# Reshaping a minibinder against phosphoribosyl-ATP pyrophosphatase

The starting design is a helical, 91-residue minibinder that lies against a helical surface of its target, phosphoribosyl-ATP pyrophosphatase.

Target sequence: MSGFTLSDLERIVDERSKAPPEESWTAKLCAAGQPKAAKKLGEEAIEAVMAAVTGDRDNLTYEAADLLYHLMVVLKIAGIPLQNVMGELERRTAQSGLQEKASR

Starting binder: SLEAYLSAPVSPELERRIRGAVHGIASAAIRLIGVIKEKAPNSKKYQAELSALEKNLKDLMAKKTYTLKDLYGVRDLAHGVLDIMDEVFSQ

Here is the predicted structure of the unmutated complex.
Amino acid sequence: MSGFTLSDLERIVDERSKAPPEESWTAKLCAAGQPKAAKKLGEEAIEAVMAAVTGDRDNLTYEAADLLYHLMVVLKIAGIPLQNVMGELERRTAQSGLQEKASR
Amino acid sequence: SLEAYLSAPVSPELERRIRGAVHGIASAAIRLIGVIKEKAPNSKKYQAELSALEKNLKDLMAKKTYTLKDLYGVRDLAHGVLDIMDEVFSQ
């Protein structure tokens, strides 16, 4: 049994971004450009904060999924591979807090 | 009423979380207003709206106590800023 991953989501976003905009919400967002995609990302982030603060676990799951999806679209439009994001996270988790502060 | 419910005092723990969210969202929205004014020349037609949003965001951050009304309020104000961002950068 395999789970759905962020790499799977990146692949799907990339594939759907190439479809006609009338056939794919992802393609429509990519065609609209970064201002629209960034607006959607910001809205979903705010909704996730709302759900977290109020303890709405079911809505938090829903909003977190929308957040991740729109983040992938924003990265796609910017031409930033998920691998670059994961590399930065790996760098941070490999450093101690003291080492990280010293290297800034 | 809904208004009375949203304006009612909340537990100290919930109030602390609301305060954190209001301050975080409001400060980010205020910074975005700055980016809009700096980077989008056609933002001038939204100058009154941006000024009102910034004032209302700053007023929320200055409150001593917080309720659910403030949490929904900062959400609505931040959405207003995002709407203008989309408008001015898409044109």

The binder's fourth helix supplies most of the interface. At one end, its Leu71, Tyr72 and Arg75, joined by Ile25 from the second helix, cover a hydrophobic patch formed by target Ile46, Val49, Met50 and Val53. Midway, binder His79 and Leu82 meet target Glu43. At the other end, binder Asp83, Met85, Asp86 and Phe89 face target Pro35, Lys36 and Lys39.

All structures, and the effects of all sequence changes, are computed rather than measured. Each candidate is compared with the working design, the best so far, and its swaps are kept only if predicted binding improves.

## The two ends of the binding helix

Q: Suppose I25V, L71V, Y72W and D86F are introduced. What happens to binding?

A: It probably weakens. Binder Phe86 reaches target Pro35 but gives up the salt bridge to Lys36, while the shorter Val71 loses target Val53. Binder Val25 and Trp72 keep their partners. Either loss could matter, though the four swaps cannot be separated.

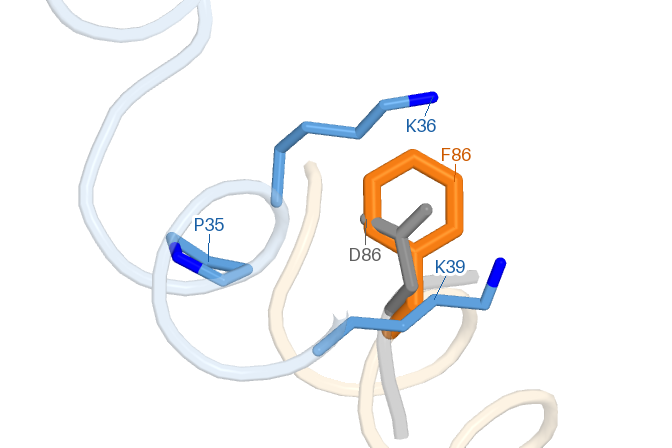
D86F beside target Pro35, Lys36 and Lys39, with the old side chain gray, the new one orange and target residues blue. Only one of the repeated predictions is pictured each time, with dashes for its possible hydrogen bonds; the text counts only contacts that most of the models share.

Q: Is binding preserved with L71S and D86A?

A: No, it is predicted to fall. Binder Ser71 keeps target Met50 but loses Val53, and Ala86 cannot pair with target Lys36. A new hydrogen bond from binder Arg17 to the backbone of target Val53 apparently does not compensate.

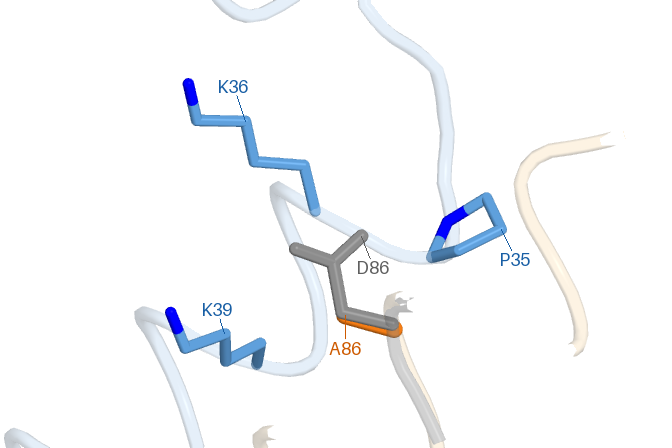
D86A with target Pro35, Lys36 and Lys39.

Q: If I25R, R75Y, H79R and F89V are the only differences, does binding stay the same?

A: No, predicted binding drops sharply. The binder cannot be placed reliably, so there are no new contacts to interpret. One plausible cost is putting a charge where binder Ile25 meets the hydrophobic target Val49.

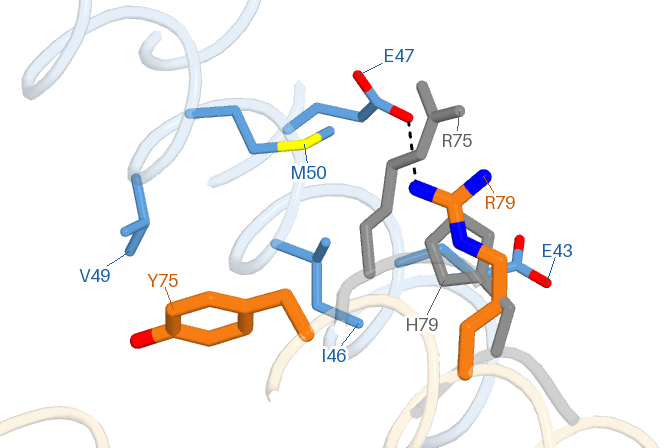
R75Y and H79R with target Glu43, Ile46, Glu47 and Met50.

Q: Could you tell me whether the candidate with I18K, Y72R, D86E and F89W gains or loses affinity?

A: It loses predicted affinity. Binder Arg72 only grazes target Met50, where tyrosine rested, and Lys18 loses a faint contact with target Val53. Binder Glu86 moves its salt bridge to target Lys39, and Trp89 stays on target Pro35. Thinner cover of the hydrophobic patch may explain the decline.

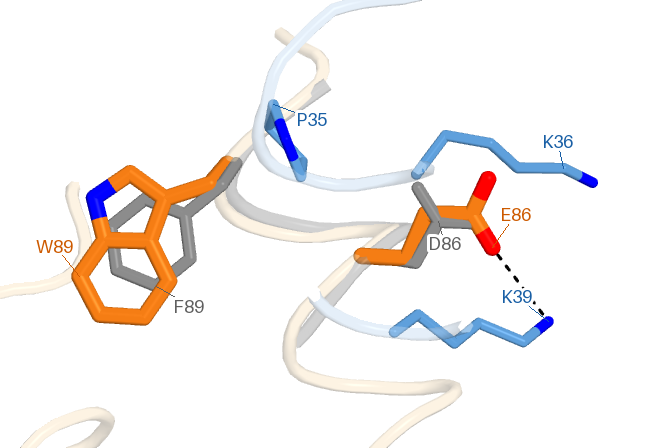
D86E and F89W beside target Pro35, Lys36 and Lys39.

## The central glutamates and the lysine pair

Q: What do H79F and D86E do to binding?

A: They strengthen predicted binding, and both enter the working design. Where binder His79 met only target Glu43, Phe79 spreads across Glu43, Ile46 and Glu47, plausibly burying more nonpolar surface. The longer binder Glu86 adds target Pro35 and pairs with Lys39 instead of Lys36. Binder Arg17 also gains a hydrogen bond to the backbone of target Val53. Neither swap is tested alone, so the gain belongs to the pair.

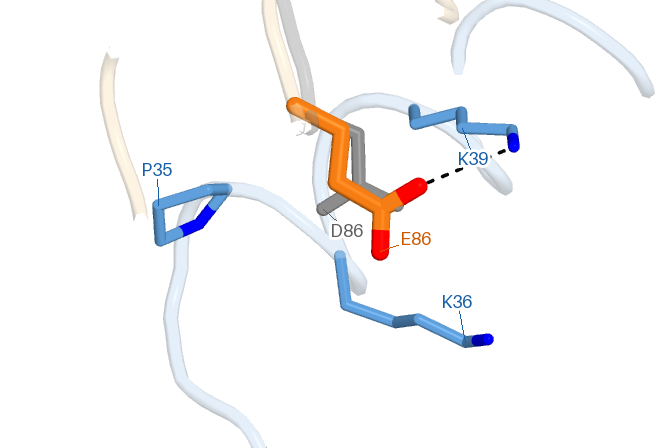
D86E with target Pro35, Lys36 and Lys39.

Q: Suppose F79K and E86D go into this working design. How does binding respond?

A: It likely weakens. Binder Lys79 forms a salt bridge with target Glu47 but leaves Ile46, and Asp86 returns to target Lys36 while losing Pro35. An exposed charge pair may be worth less here than the nonpolar contact it replaces.

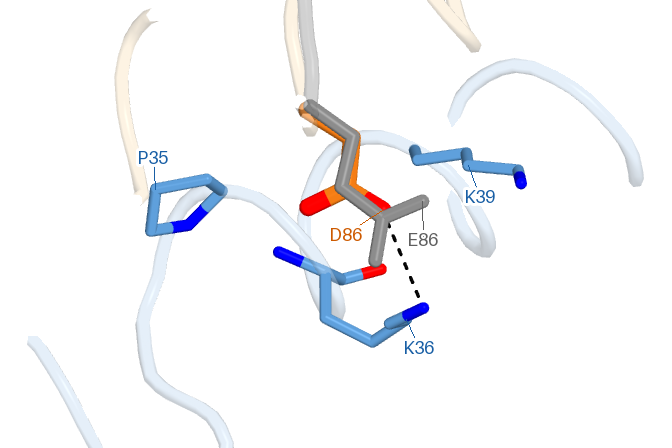
E86D beside target Pro35, Lys36 and Lys39.

Q: Does binding hold up with F79S and E86R?

A: No, it is predicted to be greatly reduced. The small binder Ser79 merely brushes target Glu43, giving up the ring's broad footprint. Binder Arg86 loses the salt bridge to target Lys39 and brings positive charge near Lys36, which probably repels it.

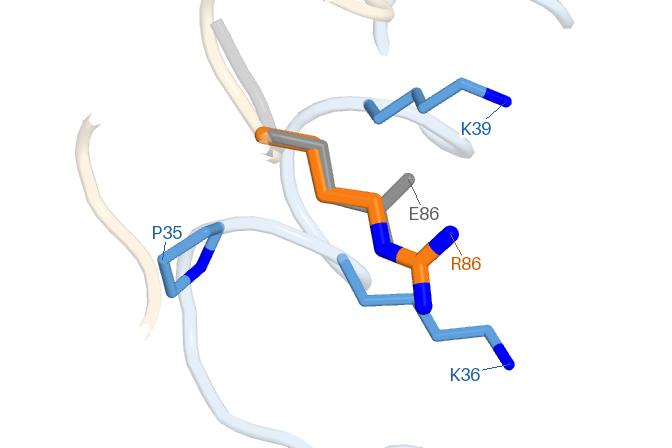
E86R facing target Pro35, Lys36 and Lys39.

## Around target Met50

Q: If only R17H, L71M, Y72R and F89Y differ, is binding unchanged?

A: No, a large decrease is predicted. Binder His17 lacks arginine's hydrogen bond to the backbone of target Val53, and Arg72 comes away from target Met50. These losses may outweigh binder Met71 reaching target Thr54 and Tyr89 holding on to target Pro35.

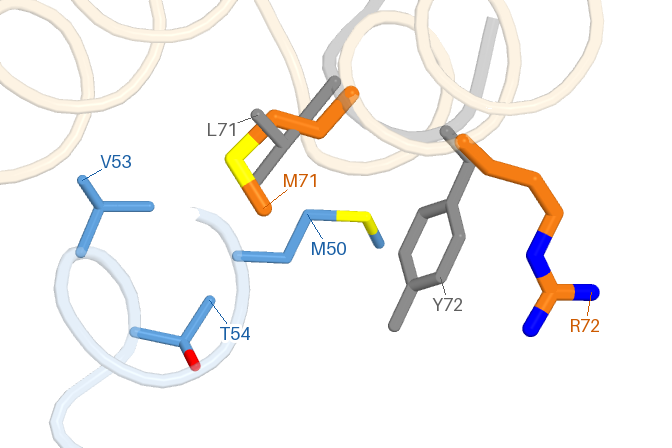
L71M and Y72R with target Met50, Val53 and Thr54.

Q: Is affinity gained or lost with L71D and R75M?

A: Much of the predicted affinity is lost. Binder Asp71 loses target Val53 and sets a charge against the nonpolar Met50. Binder Met75 still lies on target Ile46 and Met50, but cannot make the salt bridge to target Glu47 that Arg75 has in the working design.

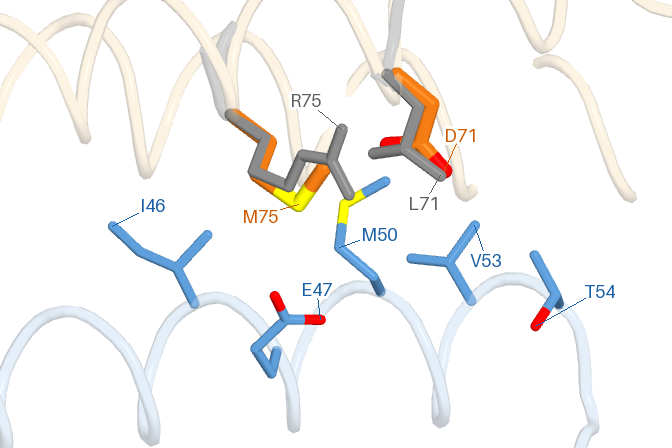
R75M and L71D with target Ile46, Glu47, Met50 and Val53.

Q: What effect do L68H, R75Y, M85N and E86W have?

A: They greatly weaken predicted binding, and no dependable arrangement of the complex emerges. Binder Arg75 and Glu86 had paired with target Glu47 and Lys39, so removing both charges may loosen two parts of the helix at once.

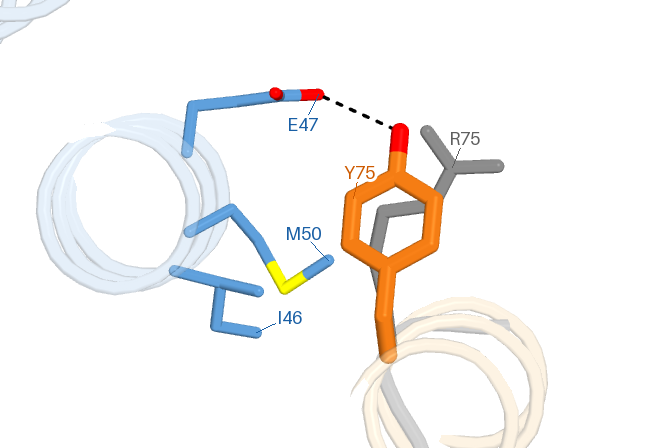
R75Y beside target Ile46, Glu47 and Met50.

## Along the fourth helix

Q: Suppose the binder takes L71H, R75L, F79A and D83N. What follows?

A: Binding probably becomes far weaker, and the binder's position is uncertain. The swaps remove the charges that paired with target Glu47 and Lys39, along with the ring over target Ile46. Any of these could contribute.

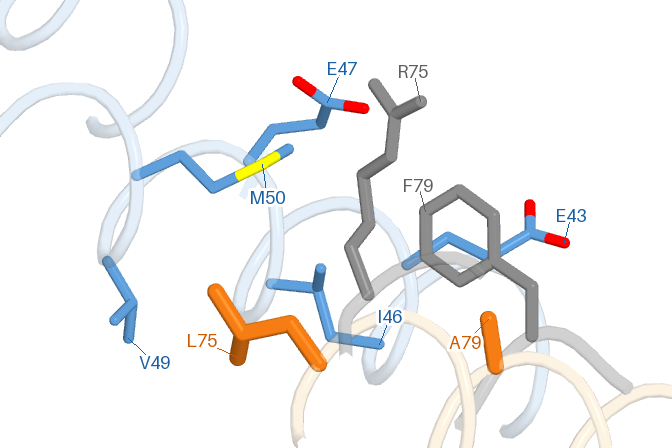
R75L and F79A with target Glu43, Ile46, Glu47 and Met50.

Q: Is binding maintained with L82H and D83E?

A: No, it is expected to decline. Binder Glu83 keeps the salt bridge to target Lys39 and no longer sits close to the like-charged Glu43, which looks helpful. But binder His82 loses leucine's contact with target Glu43, and a polar ring may fit less snugly over target Gly42.

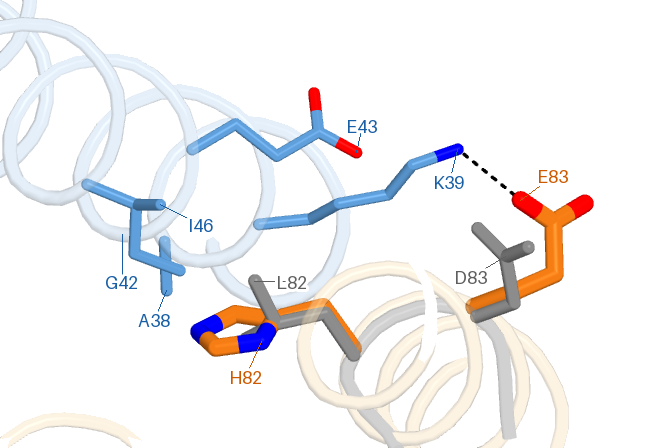
L82H and D83E with target Lys39, Gly42 and Glu43.

Q: With R75I and E86D as the only changes, does binding remain the same?

A: No, modelled binding falls steeply. Binder Ile75 keeps the hydrophobic contacts but cannot pair with target Glu47, while Asp86 still pairs with target Lys39 but misses Pro35. Binder Leu71 and Leu82 also lose target Met50 and Lys39 respectively, suggesting that the whole helix sits less well.

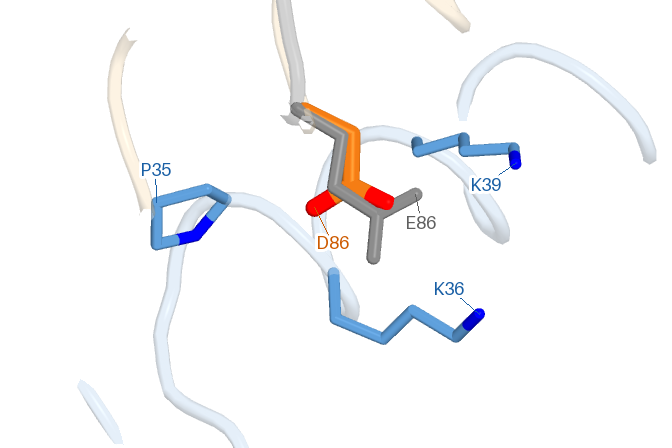
E86D with target Pro35, Lys36 and Lys39.

## The second helix and the target's valines

Q: Could you say whether I25D with L71I raises or lowers affinity?

A: It lowers predicted affinity. Binder Asp25 only skims target Ile46 and Val49, nonpolar neighbors that offer a carboxylate little. Binder Ile71 loses target Val53 despite matching leucine in size, which suggests that shape matters there.

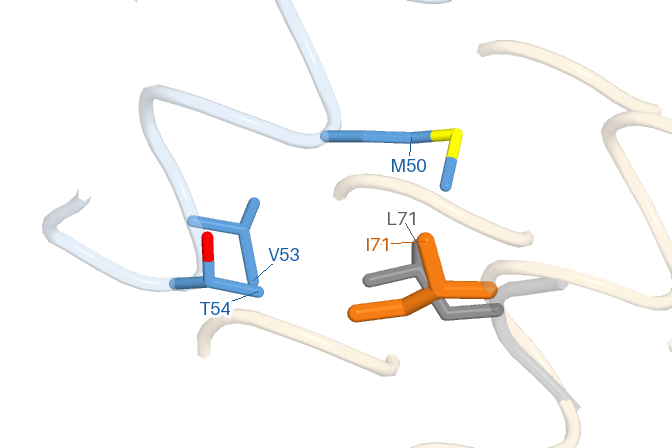
L71I beside target Met50, Val53 and Thr54.

Q: What do L14F, R17F, R75M and M85D do to binding?

A: They weaken it severely in the prediction, leaving no trustworthy placement. Possible causes include losing the two binder arginines' polar bonds to target Val53 and Glu47, and putting a charge where binder Met85 rested against target Ala38 and Lys39.

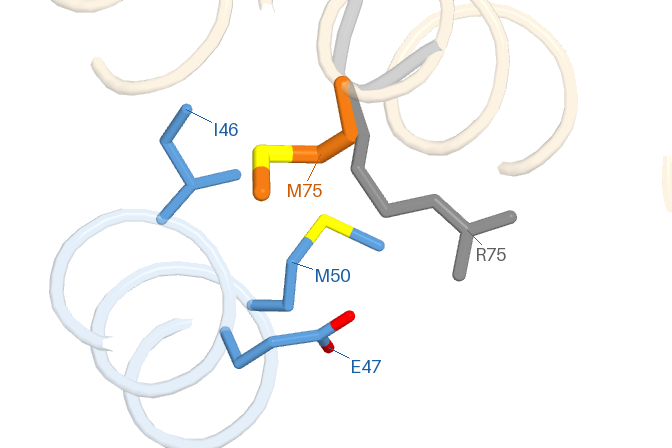
R75M with target Ile46, Glu47 and Met50, the candidate laid onto the earlier design's pose.

Q: Suppose A21Y and Y72I are made. What becomes of binding?

A: It likely suffers greatly, and the modelled complex is too uncertain to read. Binder Ala21 sits directly against target Val53, so tyrosine may be too bulky there. Losing the binder's Tyr72 ring from target Met50 could also contribute.

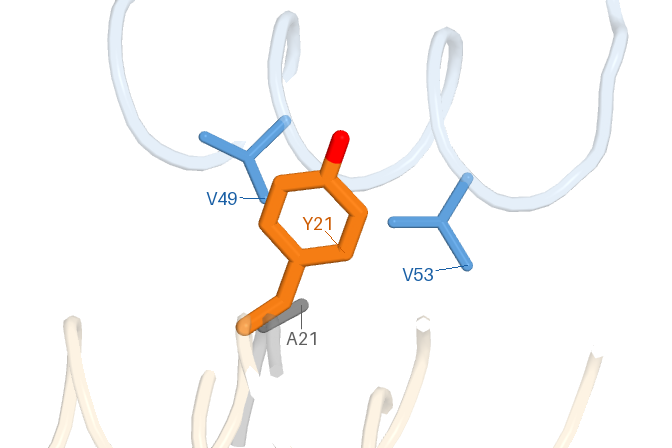
A21Y with target Val49 and Val53.

## The binding face and its surroundings

Q: Is binding preserved with V35A, P41K, K45D and T67V?

A: It is predicted to be preserved and improved, and all four swaps join the working design. Binder position 35 lies in the second helix, 45 in the third, and 41 and 67 in loops. None touches the target consistently before or after, so contacts do not explain the gain. An effect on the binder's own fold is possible.

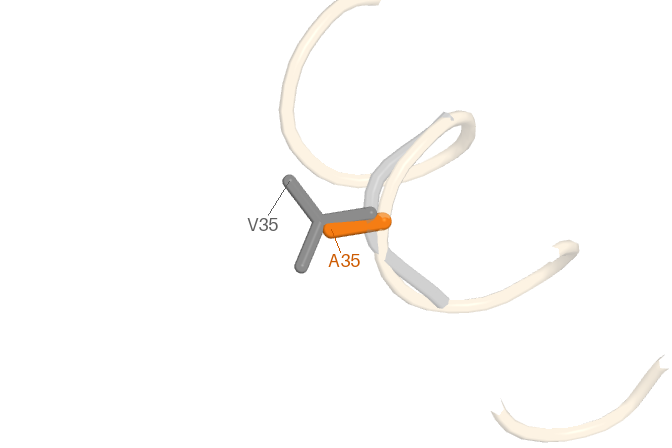
V35A, with no target residue close enough to be drawn.

Q: If I25Y, R75K, M85D and F89Y are the only differences from this working design, does binding hold steady?

A: No, a steep drop is predicted, with no reliable binding arrangement. Tyrosine may crowd the spot where binder Ile25 meets target Ile46 and Val49, and binder Asp85 gives up methionine's nonpolar surface. Keeping a positive charge at binder position 75 is not enough in this combination.

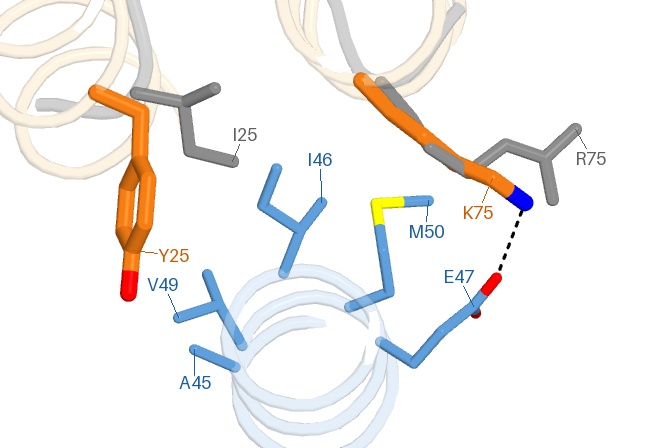
R75K and I25Y with target Ile46, Glu47, Val49 and Met50.

Q: Does the candidate with R17V and E86Y gain or lose affinity?

A: It loses a great deal of predicted affinity. Binder Val17 touches target Val53 without hydrogen bonding to its backbone, and Tyr86 keeps the same neighbors but forfeits the salt bridge to target Lys39. Binder Ile25 and Leu82 also lose target Ile46 and Lys39 respectively. Simple contact seems a poor substitute for these polar bonds.

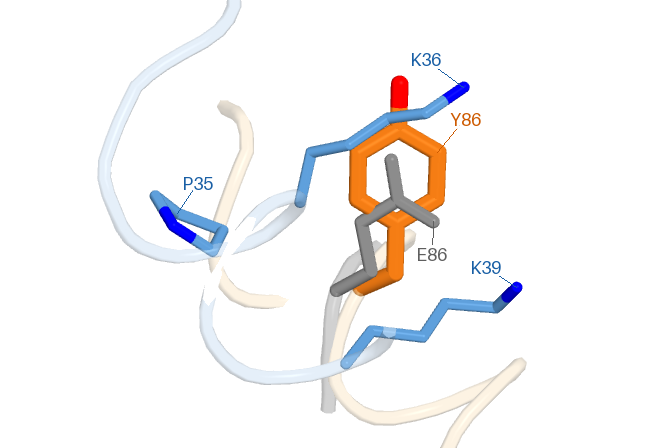
E86Y beside target Pro35, Lys36 and Lys39.

## The interface as a whole

The best design carries V35A, P41K, K45D, T67V, H79F and D86E, and is predicted to bind far better than the start, with a confidently modelled interface.

Final binder: SLEAYLSAPVSPELERRIRGAVHGIASAAIRLIGAIKEKAKNSKDYQAELSALEKNLKDLMAKKTYVLKDLYGVRDLAFGVLDIMEEVFSQ

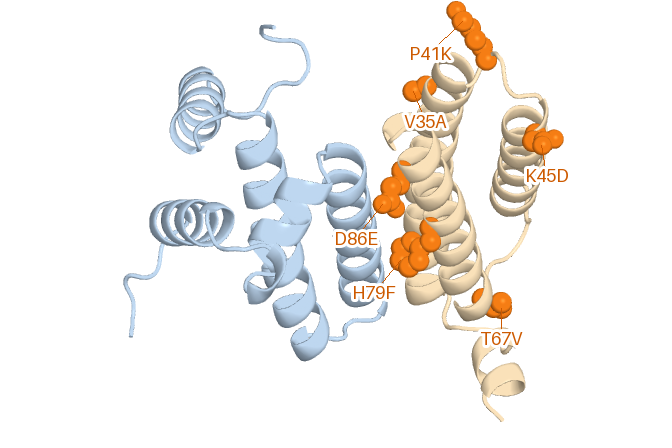
The whole final complex, with the target pale blue, the binder pale orange and side chains that differ from the start as orange spheres.

Because swaps always come in groups, the preferences of single positions are inferences. Over the target's hydrophobic patch, the predictions favor well-fitted nonpolar or aromatic side chains: binder Ile25 on target Ile46 and Val49, leucine at 71 spanning target Met50 and Val53, and tyrosine at 72 on Met50. In the middle, they favor binder Phe79 across target Glu43, Ile46 and Glu47, and binder Leu82 over target Gly42. Binder Met85 and Phe89 extend this cover to target Ala38 and Pro35.

They also favor polar bonds along that strip. Binder Arg75 combines hydrophobic contact with a salt bridge to target Glu47, and every candidate replacing it fares far worse. Acids at binder 83 and 86 suit target Lys39, with glutamate at 86 also reaching Pro35, while binder Arg17 bonds to the backbone of target Val53.

The predictions discourage new charges at binder 25, 71 and 72, a neutral or positive residue at 86, small side chains at 79, and possibly bulk at 21. Positions away from the interface also merit attention, since predicted binding can improve through residues that make no steady contact with the target.